Nanobody variants against an Auritidibacter DUF732 domain-containing protein

The target is a DUF732 domain-containing protein from Auritidibacter, possibly a single domain of it: MRLRHLSLITLATGLALTGCSSGGDDALEDSCEQLQGLPEPADEGFIEQAEEIKNNASDEQLRHGIDQVISMAEILEDHRTGDTSDTDAYAEVVELADDDEFVDGMTYLQDHCEVQF

The starting nanobody, numbered sequentially rather than by an antibody scheme, is: QVQLVESGGGLVQAGGSLRLSCAASGFAFSRLRVGWYRQAPGKEREFVAAISSDGGSTYYADSVKGRFTISRDNAKNTVYLQMNSLKPEDTAVYYCAVPSDPYSTDVEDVKYWGQGTQVTVSS

The two are predicted to dock like this:
Amino acid sequence: MRLRHLSLITLATGLALTGCSSGGDDALEDSCEQLQGLPEPADEGFIEQAEEIKNNASDEQLRHGIDQVISMAEILEDHRTGDTSDTDAYAEVVELADDDEFVDGMTYLQDHCEVQF
Amino acid sequence: QVQLVESGGGLVQAGGSLRLSCAASGFAFSRLRVGWYRQAPGKEREFVAAISSDGGSTYYADSVKGRFTISRDNAKNTVYLQMNSLKPEDTAVYYCAVPSDPYSTDVEDVKYWGQGTQVTVSS
């Protein structure tokens, strides 16, 4: 539960789960809307914005998915800044696309937030 | 674990047209180069066409230049091969592919293959 939410509802009843049908869904939906507003992963500023969304999210699978897209964005940033060649950056993305944690994270983001990176 | 599924193959008369689609499941598709290859009966698999990740660059085998057009829609995770002026020698199983090297057309450098779709061009 988020800090500003905690004190008013939880004490009332043992019906503290009343927020569970609304509050949890609203928080996830808000994070998903923020993800839909991100620039391209190759763009400057993507990582900073994605990290901010992750730090405000409580859903562990959502946080894991954001970490995976950040991993891809780091590959793209290294290429954009000239630290890696076209060939090396491409090969890293191909290897990441084959990684089970990356696939699981991206699947979660697609299924629950309708975003593709 | 990128998966590629081709569709749109079939039987067509010489001079006709077909449009093949390659639907990708999996992720980072917009970052991947995609190609089409084909294998005629009794022959080795050969390169047909390729498209860069953003769709800005295309490359074709000499045998299909001017007749085939590769394109992609990254929002739909799909690559297309428009095949016009088809000839009996275009008869083959057509495969969608993702290479491990962004500049190679060699079959040995393909990381992911689709299952293929049959194209048969009758005279």

All structures and effects on binding are a prediction model's presumably reasonable guesses, not measurements.

1. What do V34M and P99I do to the starting design? Binder V34 in CDR1 has no steady target contact, while P99 in CDR3 makes a backbone hydrogen bond to target Y90. Prediction: The variant ranks higher and becomes the baseline, the design on which further changes are made. I99 keeps the backbone bond, and M34 also lacks a steady contact. The contacts do not explain the gain, and neither change can be credited alone.

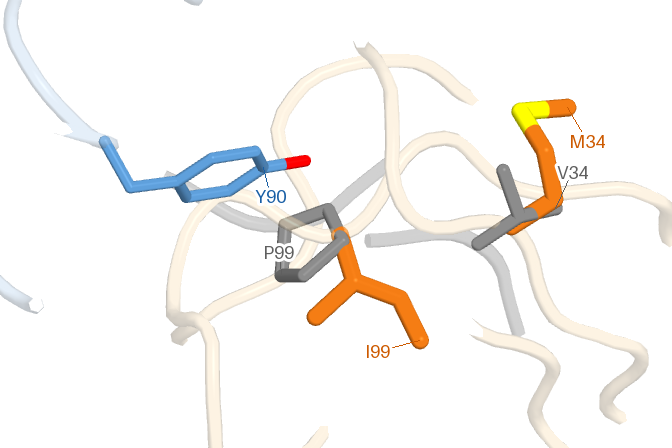
V34M and P99I are shown with target Y90, with old side chains gray, new ones orange and target residues blue. In every panel, a dashed line is a polar contact in that particular model; the text counts only contacts that most of the models share.

2. How does the baseline respond to I99N and S100T in CDR3? Binder I99 bonds to target Y90 through its backbone, and S100 grazes target Y90, A91 and V94. Prediction: Predicted binding is reduced, so the baseline stays. N99 retains the bond, and T100 still brushes Y90 and A91. With contacts so similar, the cost may lie in how a polar asparagine or a branched threonine shapes the loop.

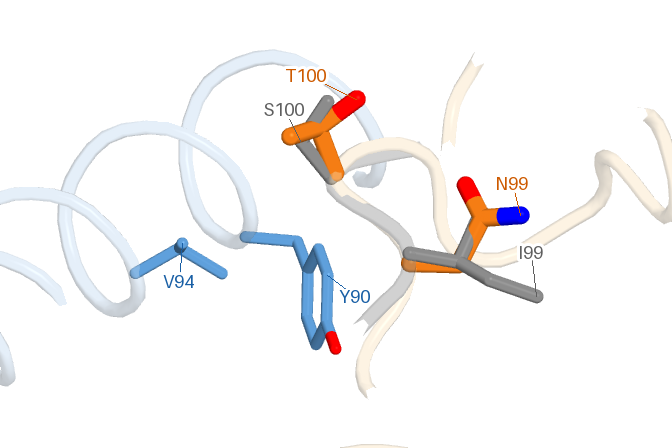
I99N and S100T are shown with target Y90 and V94.

3. What follows from R33Y in CDR1? Binder R33 makes a backbone hydrogen bond to target Y90. Prediction: This variant ranks far worse and is dropped. Y33 keeps the bond and packs against Y90, but the pose shifts. Binder K111 gains a salt bridge to target D98, while binder P102 and Y103 lose their packing against target T87 and D86, respectively. Accommodating the ring may pull CDR3 out of place.

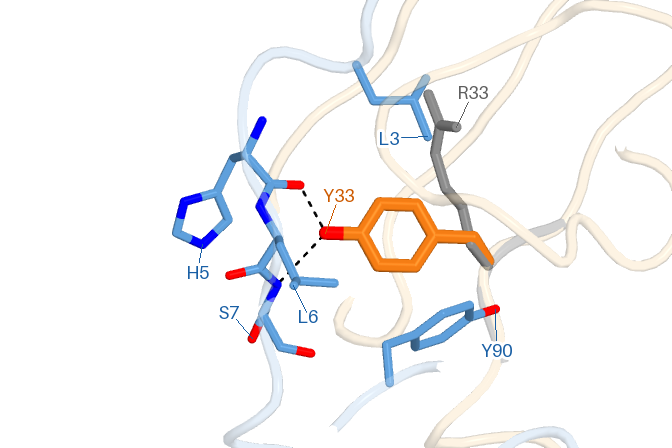
R33Y is shown with target L3, H5, L6, S7 and Y90, with the old binder laid onto the new pose.

4. What about A28L together with K111N? Binder A28 in CDR1 rests on target A97, while K111 in CDR3 lies against target V94 and forms a salt bridge with E95. Prediction: The pair is predicted to be beneficial, and both changes enter the baseline. L28 reaches target M72 and F102 as well as A97. N111 keeps the V94 contact but loses the salt bridge. Leucine plausibly fills a hydrophobic patch well enough to outweigh that loss, though this variant alone cannot separate the effects.

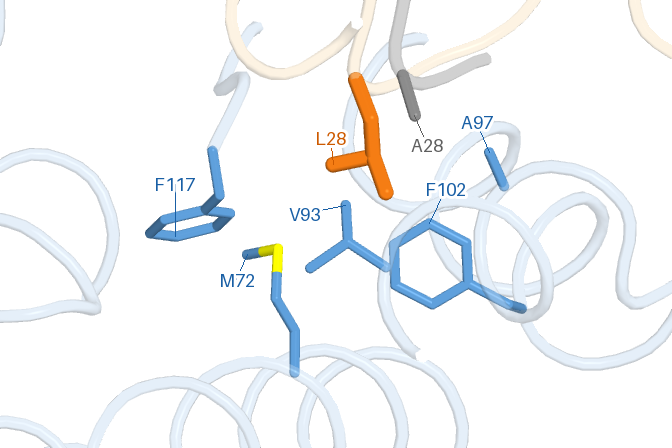
A28L is shown among target M72, V93, A97, F102 and F117.

5. How do F27R and L32V fare in CDR1? Binder F27 lies across target V103, M106, T107 and Q110, and L32 touches target V94. Prediction: The variant ranks far lower and is set aside. It has no reliable modelled pose, so new contacts cannot be read. A charged arginine probably suits this largely nonpolar helix face poorly, and the shorter valine may fall short of V94.

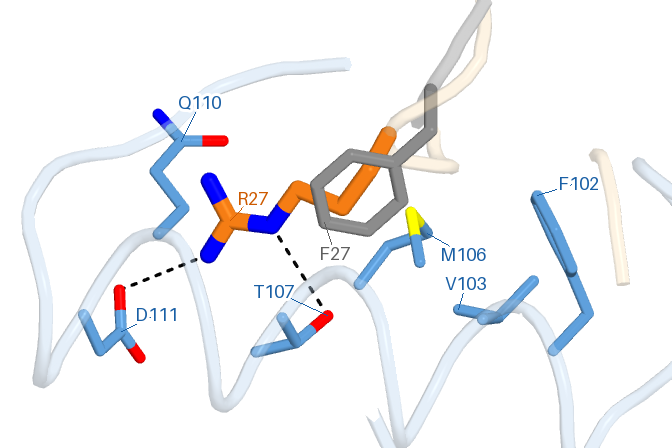
F27R is shown beside target F102, V103, M106, T107 and Q110.

6. What is the effect of L28F with Y112F? Binder L28 contacts target M72, A97 and F102, while Y112 in CDR3 both touches and hydrogen-bonds to target D98. Prediction: Predicted binding is greatly reduced, and neither change is kept. F28 adds target V93 to those contacts, but binder L32 loses its hold on V94. F112 still touches D98 but lacks the hydroxyl for the hydrogen bond. Crowding at position 28, the missing bond or both could be responsible.

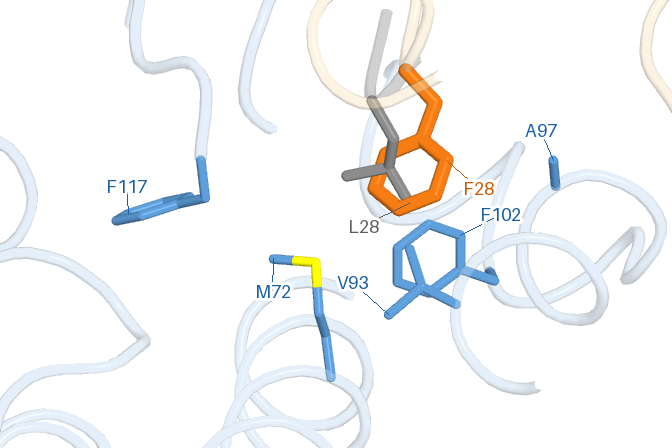
L28F is shown with target M72, V93, A97, F102 and F117.

7. What happens with the neighboring changes F27T and L28T? Binder F27 covers target V103, M106, T107 and Q110, and L28 meets target M72, A97 and F102. Prediction: The pair is predicted to be strongly deleterious, leaving the baseline as it is. The binder cannot be placed with confidence. Threonines are smaller and more polar, so they likely cover these hydrophobic surfaces poorly.

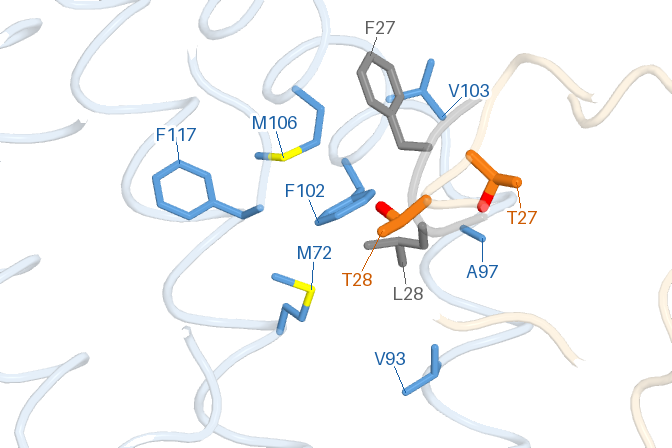
F27T and L28T are laid onto the earlier pose, near target M72, A97, F102, V103 and M106.

8. How do S100L and D101W affect the design? In CDR3, binder S100 only skims target Y90 and V94, and D101 lightly touches target T87 and Y90. Prediction: The variant ranks far worse and is not carried forward. No dependable pose emerges. Light contact need not mean spare room: the bulky replacements may crowd the target helix or disturb the loop's own shape.

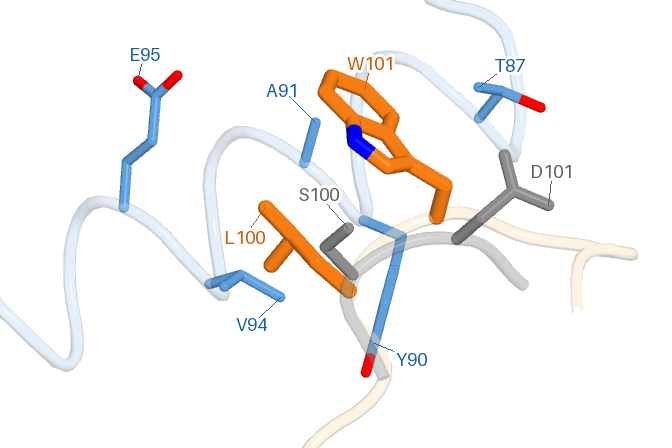
S100L and D101W are laid onto the earlier pose, beside target T87, Y90, A91, V94 and E95.

9. What comes of pairing F27Y with L28A? Binder F27 sits against target V103, M106, T107 and Q110, and L28 against target M72, A97 and F102. Prediction: Predicted binding falls sharply, so the baseline holds. The pose is too uncertain to assign contacts. Alanine gives up leucine's reach, yet earlier designs dock with A28. That casts suspicion on the added hydroxyl of Y27, although those designs also have K111 where this one has N111.

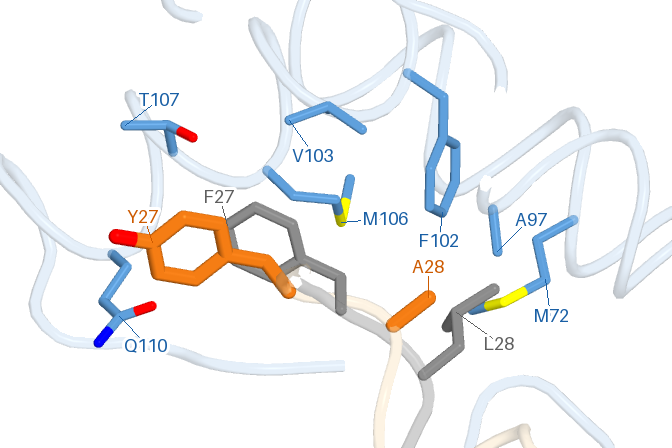
F27Y and L28A are shown with target M72, A97, F102, V103, M106, T107 and Q110.

10. Where do L28P and L32R place the design? Binder L28 nestles against target M72, A97 and F102, while L32 leans on target V94. Prediction: It ranks far lower, and both changes are discarded. The complex has no trustworthy arrangement. Proline may constrain the CDR1 backbone unfavorably, and arginine puts a charge where a nonpolar contact likely fits better.

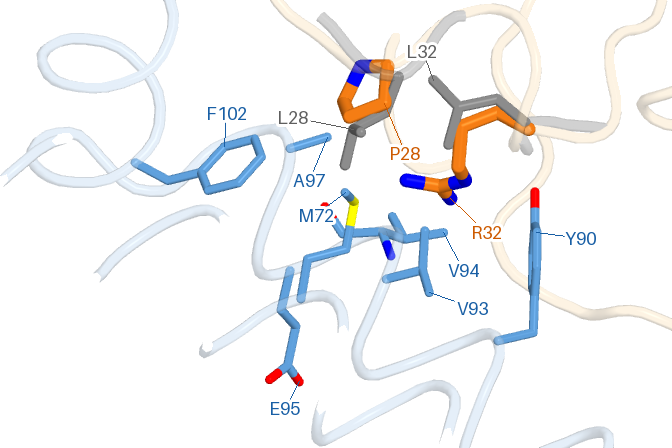
L28P and L32R are laid onto the earlier pose, with target M72, V94, A97 and F102.

11. What does N111K, a return to the starting residue, do on its own? Binder N111 touches target V94. Prediction: Predicted binding is improved, and this variant becomes the baseline. K111 keeps the V94 contact and restores the salt bridge to target E95, while binder Q1 gains a hydrogen bond to target D100. Lysine seems to suit this spot by offering a nonpolar stem to the valine and a positive tip to the glutamate. The design now differs from variant 1 only by A28L, which shows that the leucine is itself a predicted gain.

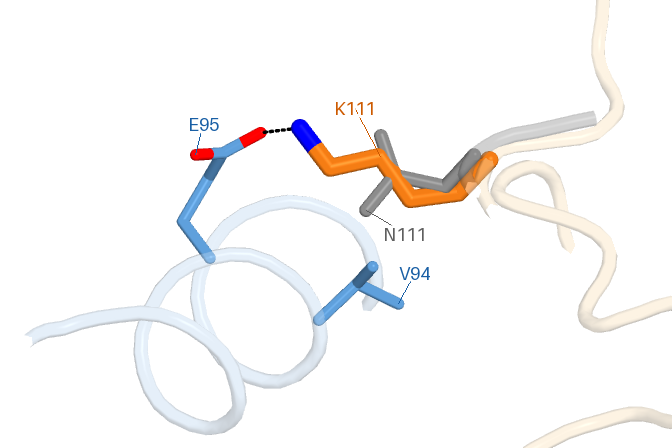
N111K is shown next to target V94 and E95.

12. How does a variant with L28M and L32K compare? In this baseline, binder L28 contacts target M72, L96, A97 and F102, and L32 contacts target V94. Prediction: It ranks far worse and is not adopted. Its placement on the target is unresolved. Methionine remains hydrophobic, so the charge beside V94 is the likelier cause, but a need for leucine's shape at position 28 cannot be excluded.

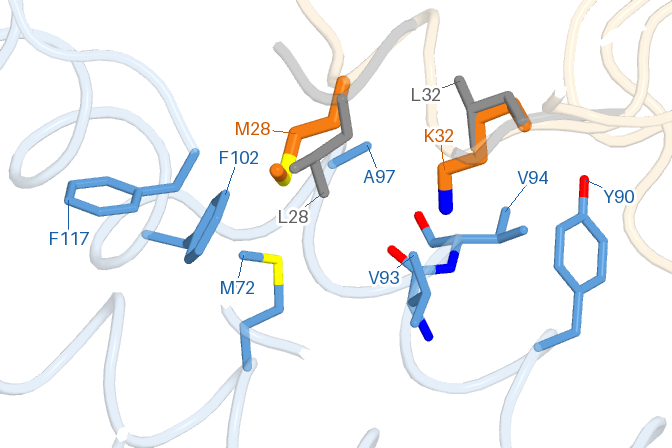
L28M and L32K are laid onto the earlier pose, near target M72, V94, A97 and F102.

13. What does L28P do alone? Binder L28 fits against target M72, L96, A97 and F102. Prediction: The change is predicted to be strongly deleterious, so leucine stays. P28 retains only M72 and F102. Binder Q1 loses its hydrogen bonds to target D98 and D100, and binder F27 trades target V103 for A97. New salt bridges from binder R31 to target E40 and from binder K111 to target D98 do not compensate. Proline probably both underfills the patch and rearranges the start of CDR1.

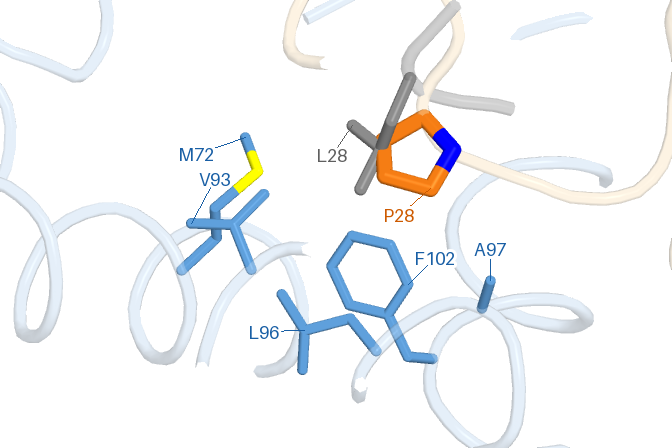
L28P is shown among target M72, V93, L96, A97 and F102.

14. What results from R31Y and L32P in CDR1? Binder R31 lies along target M72 and V93 and hydrogen-bonds to the backbone of target F117, while L32 meets target V94. Prediction: Predicted binding is much reduced, and the baseline is retained. No convincing pose is found. Tyrosine may not reproduce arginine's flexible reach, and proline may distort the backbone beside binder R33, which bonds to target Y90.

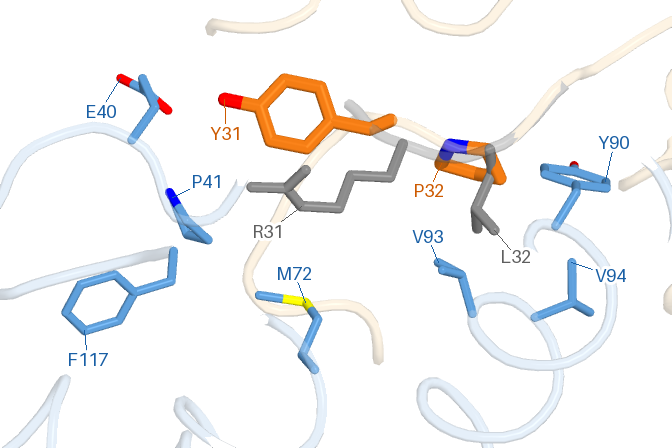
R31Y and L32P are laid onto the earlier pose, with target M72, Y90, V93, V94 and F117.

15. How does P102L in CDR3 fare? Binder P102 sits against target D86, T87 and Y90. Prediction: This single change ranks far lower, and proline is kept. The binder no longer settles into a credible pose. The compact proline ring likely fits this helix surface while holding the loop in shape, which a larger, more flexible leucine may not do.

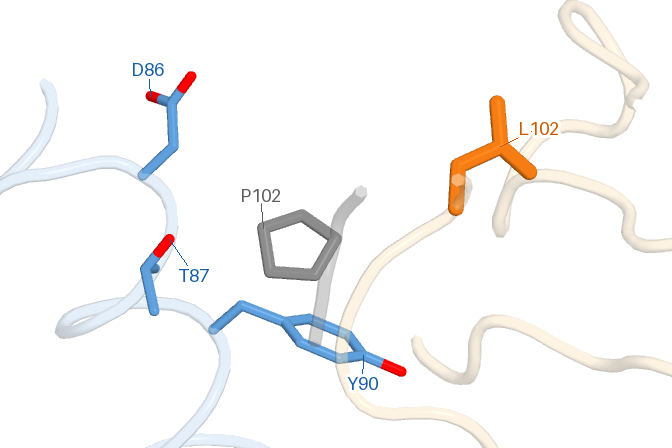
P102L is laid onto the earlier pose, beside target D86, T87 and Y90.

16. What do R31L and K111W do together? Binder R31 touches target M72 and V93 and bonds to the F117 backbone, while K111 touches target V94 and pairs with E95. Prediction: The variant ranks far worse, and the baseline stands. L31 contacts target L76 and V93 without the backbone bond, and W111 keeps V94 without the salt bridge. Binder Q1 also loses contact with target V103. Hydrophobic packing apparently cannot replace the lost polar interactions, though each change's share is unknown.

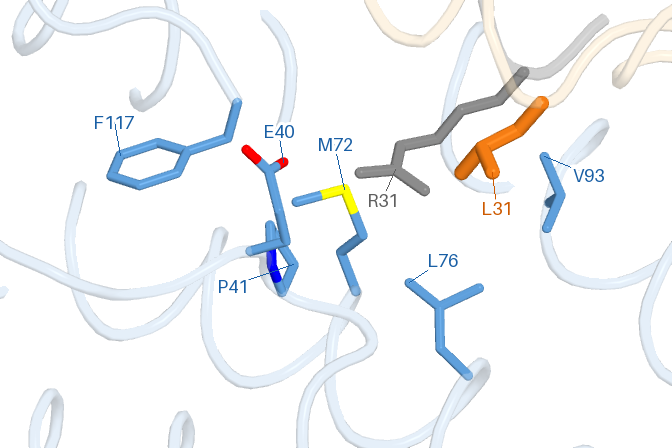
R31L is shown with target E40, P41, M72, L76, V93 and F117.

The best design overall is variant 11, which carries A28L, V34M and P99I. It ranks far higher than the starting nanobody, and its interface is predicted with confidence.

Its sequence is: QVQLVESGGGLVQAGGSLRLSCAASGFLFSRLRMGWYRQAPGKEREFVAAISSDGGSTYYADSVKGRFTISRDNAKNTVYLQMNSLKPEDTAVYYCAVISDPYSTDVEDVKYWGQGTQVTVSS

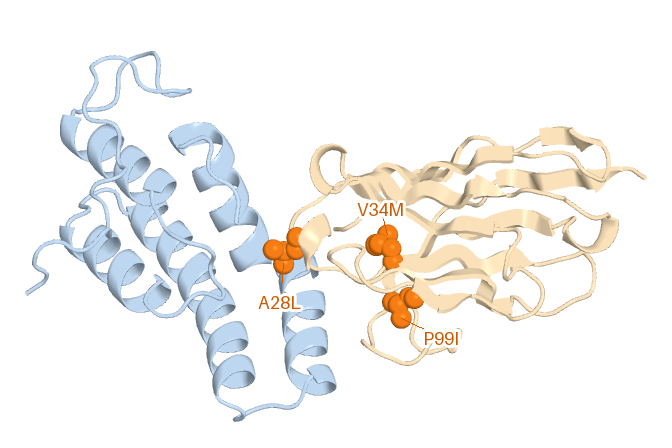
The whole final complex is shown with the target pale blue, the binder pale orange and the side chains that differ from the start as orange spheres.

What does this target want from a binder? The predictions favor hydrophobic CDR1 side chains matched to the target's helices: phenylalanine at 27 against V103, M106 and T107, leucine at 28 against M72, L96, A97 and F102, and leucine at 32 against V94. Target Y90 is held by backbone bonds from binder R33 and I99 and by proline at binder position 102. M34 and I99 are favored as a pair, for reasons the contacts do not reveal.

Around this core, the favored design supplies polar partners. Binder R31 bonds to the backbone of target F117, and the target's acidic residues are met by binder Y103 at D86, K111 at E95, Y112 at D98, and Q1 at D98 and D100. The evidence is most direct for binder L28, R33, P102 and K111, each tested by a single change, while the rest depends on paired changes or modelled contacts alone.

The predictions disfavor proline at binder position 28, tyrosine at 33 and leucine at 102. Less specifically, they disfavor combinations that put polar or charged groups at 27 or 32, add bulk at 100 and 101, or remove the polar bonds of 31 and 112. Added contacts do not ensure better predicted binding when existing ones are lost.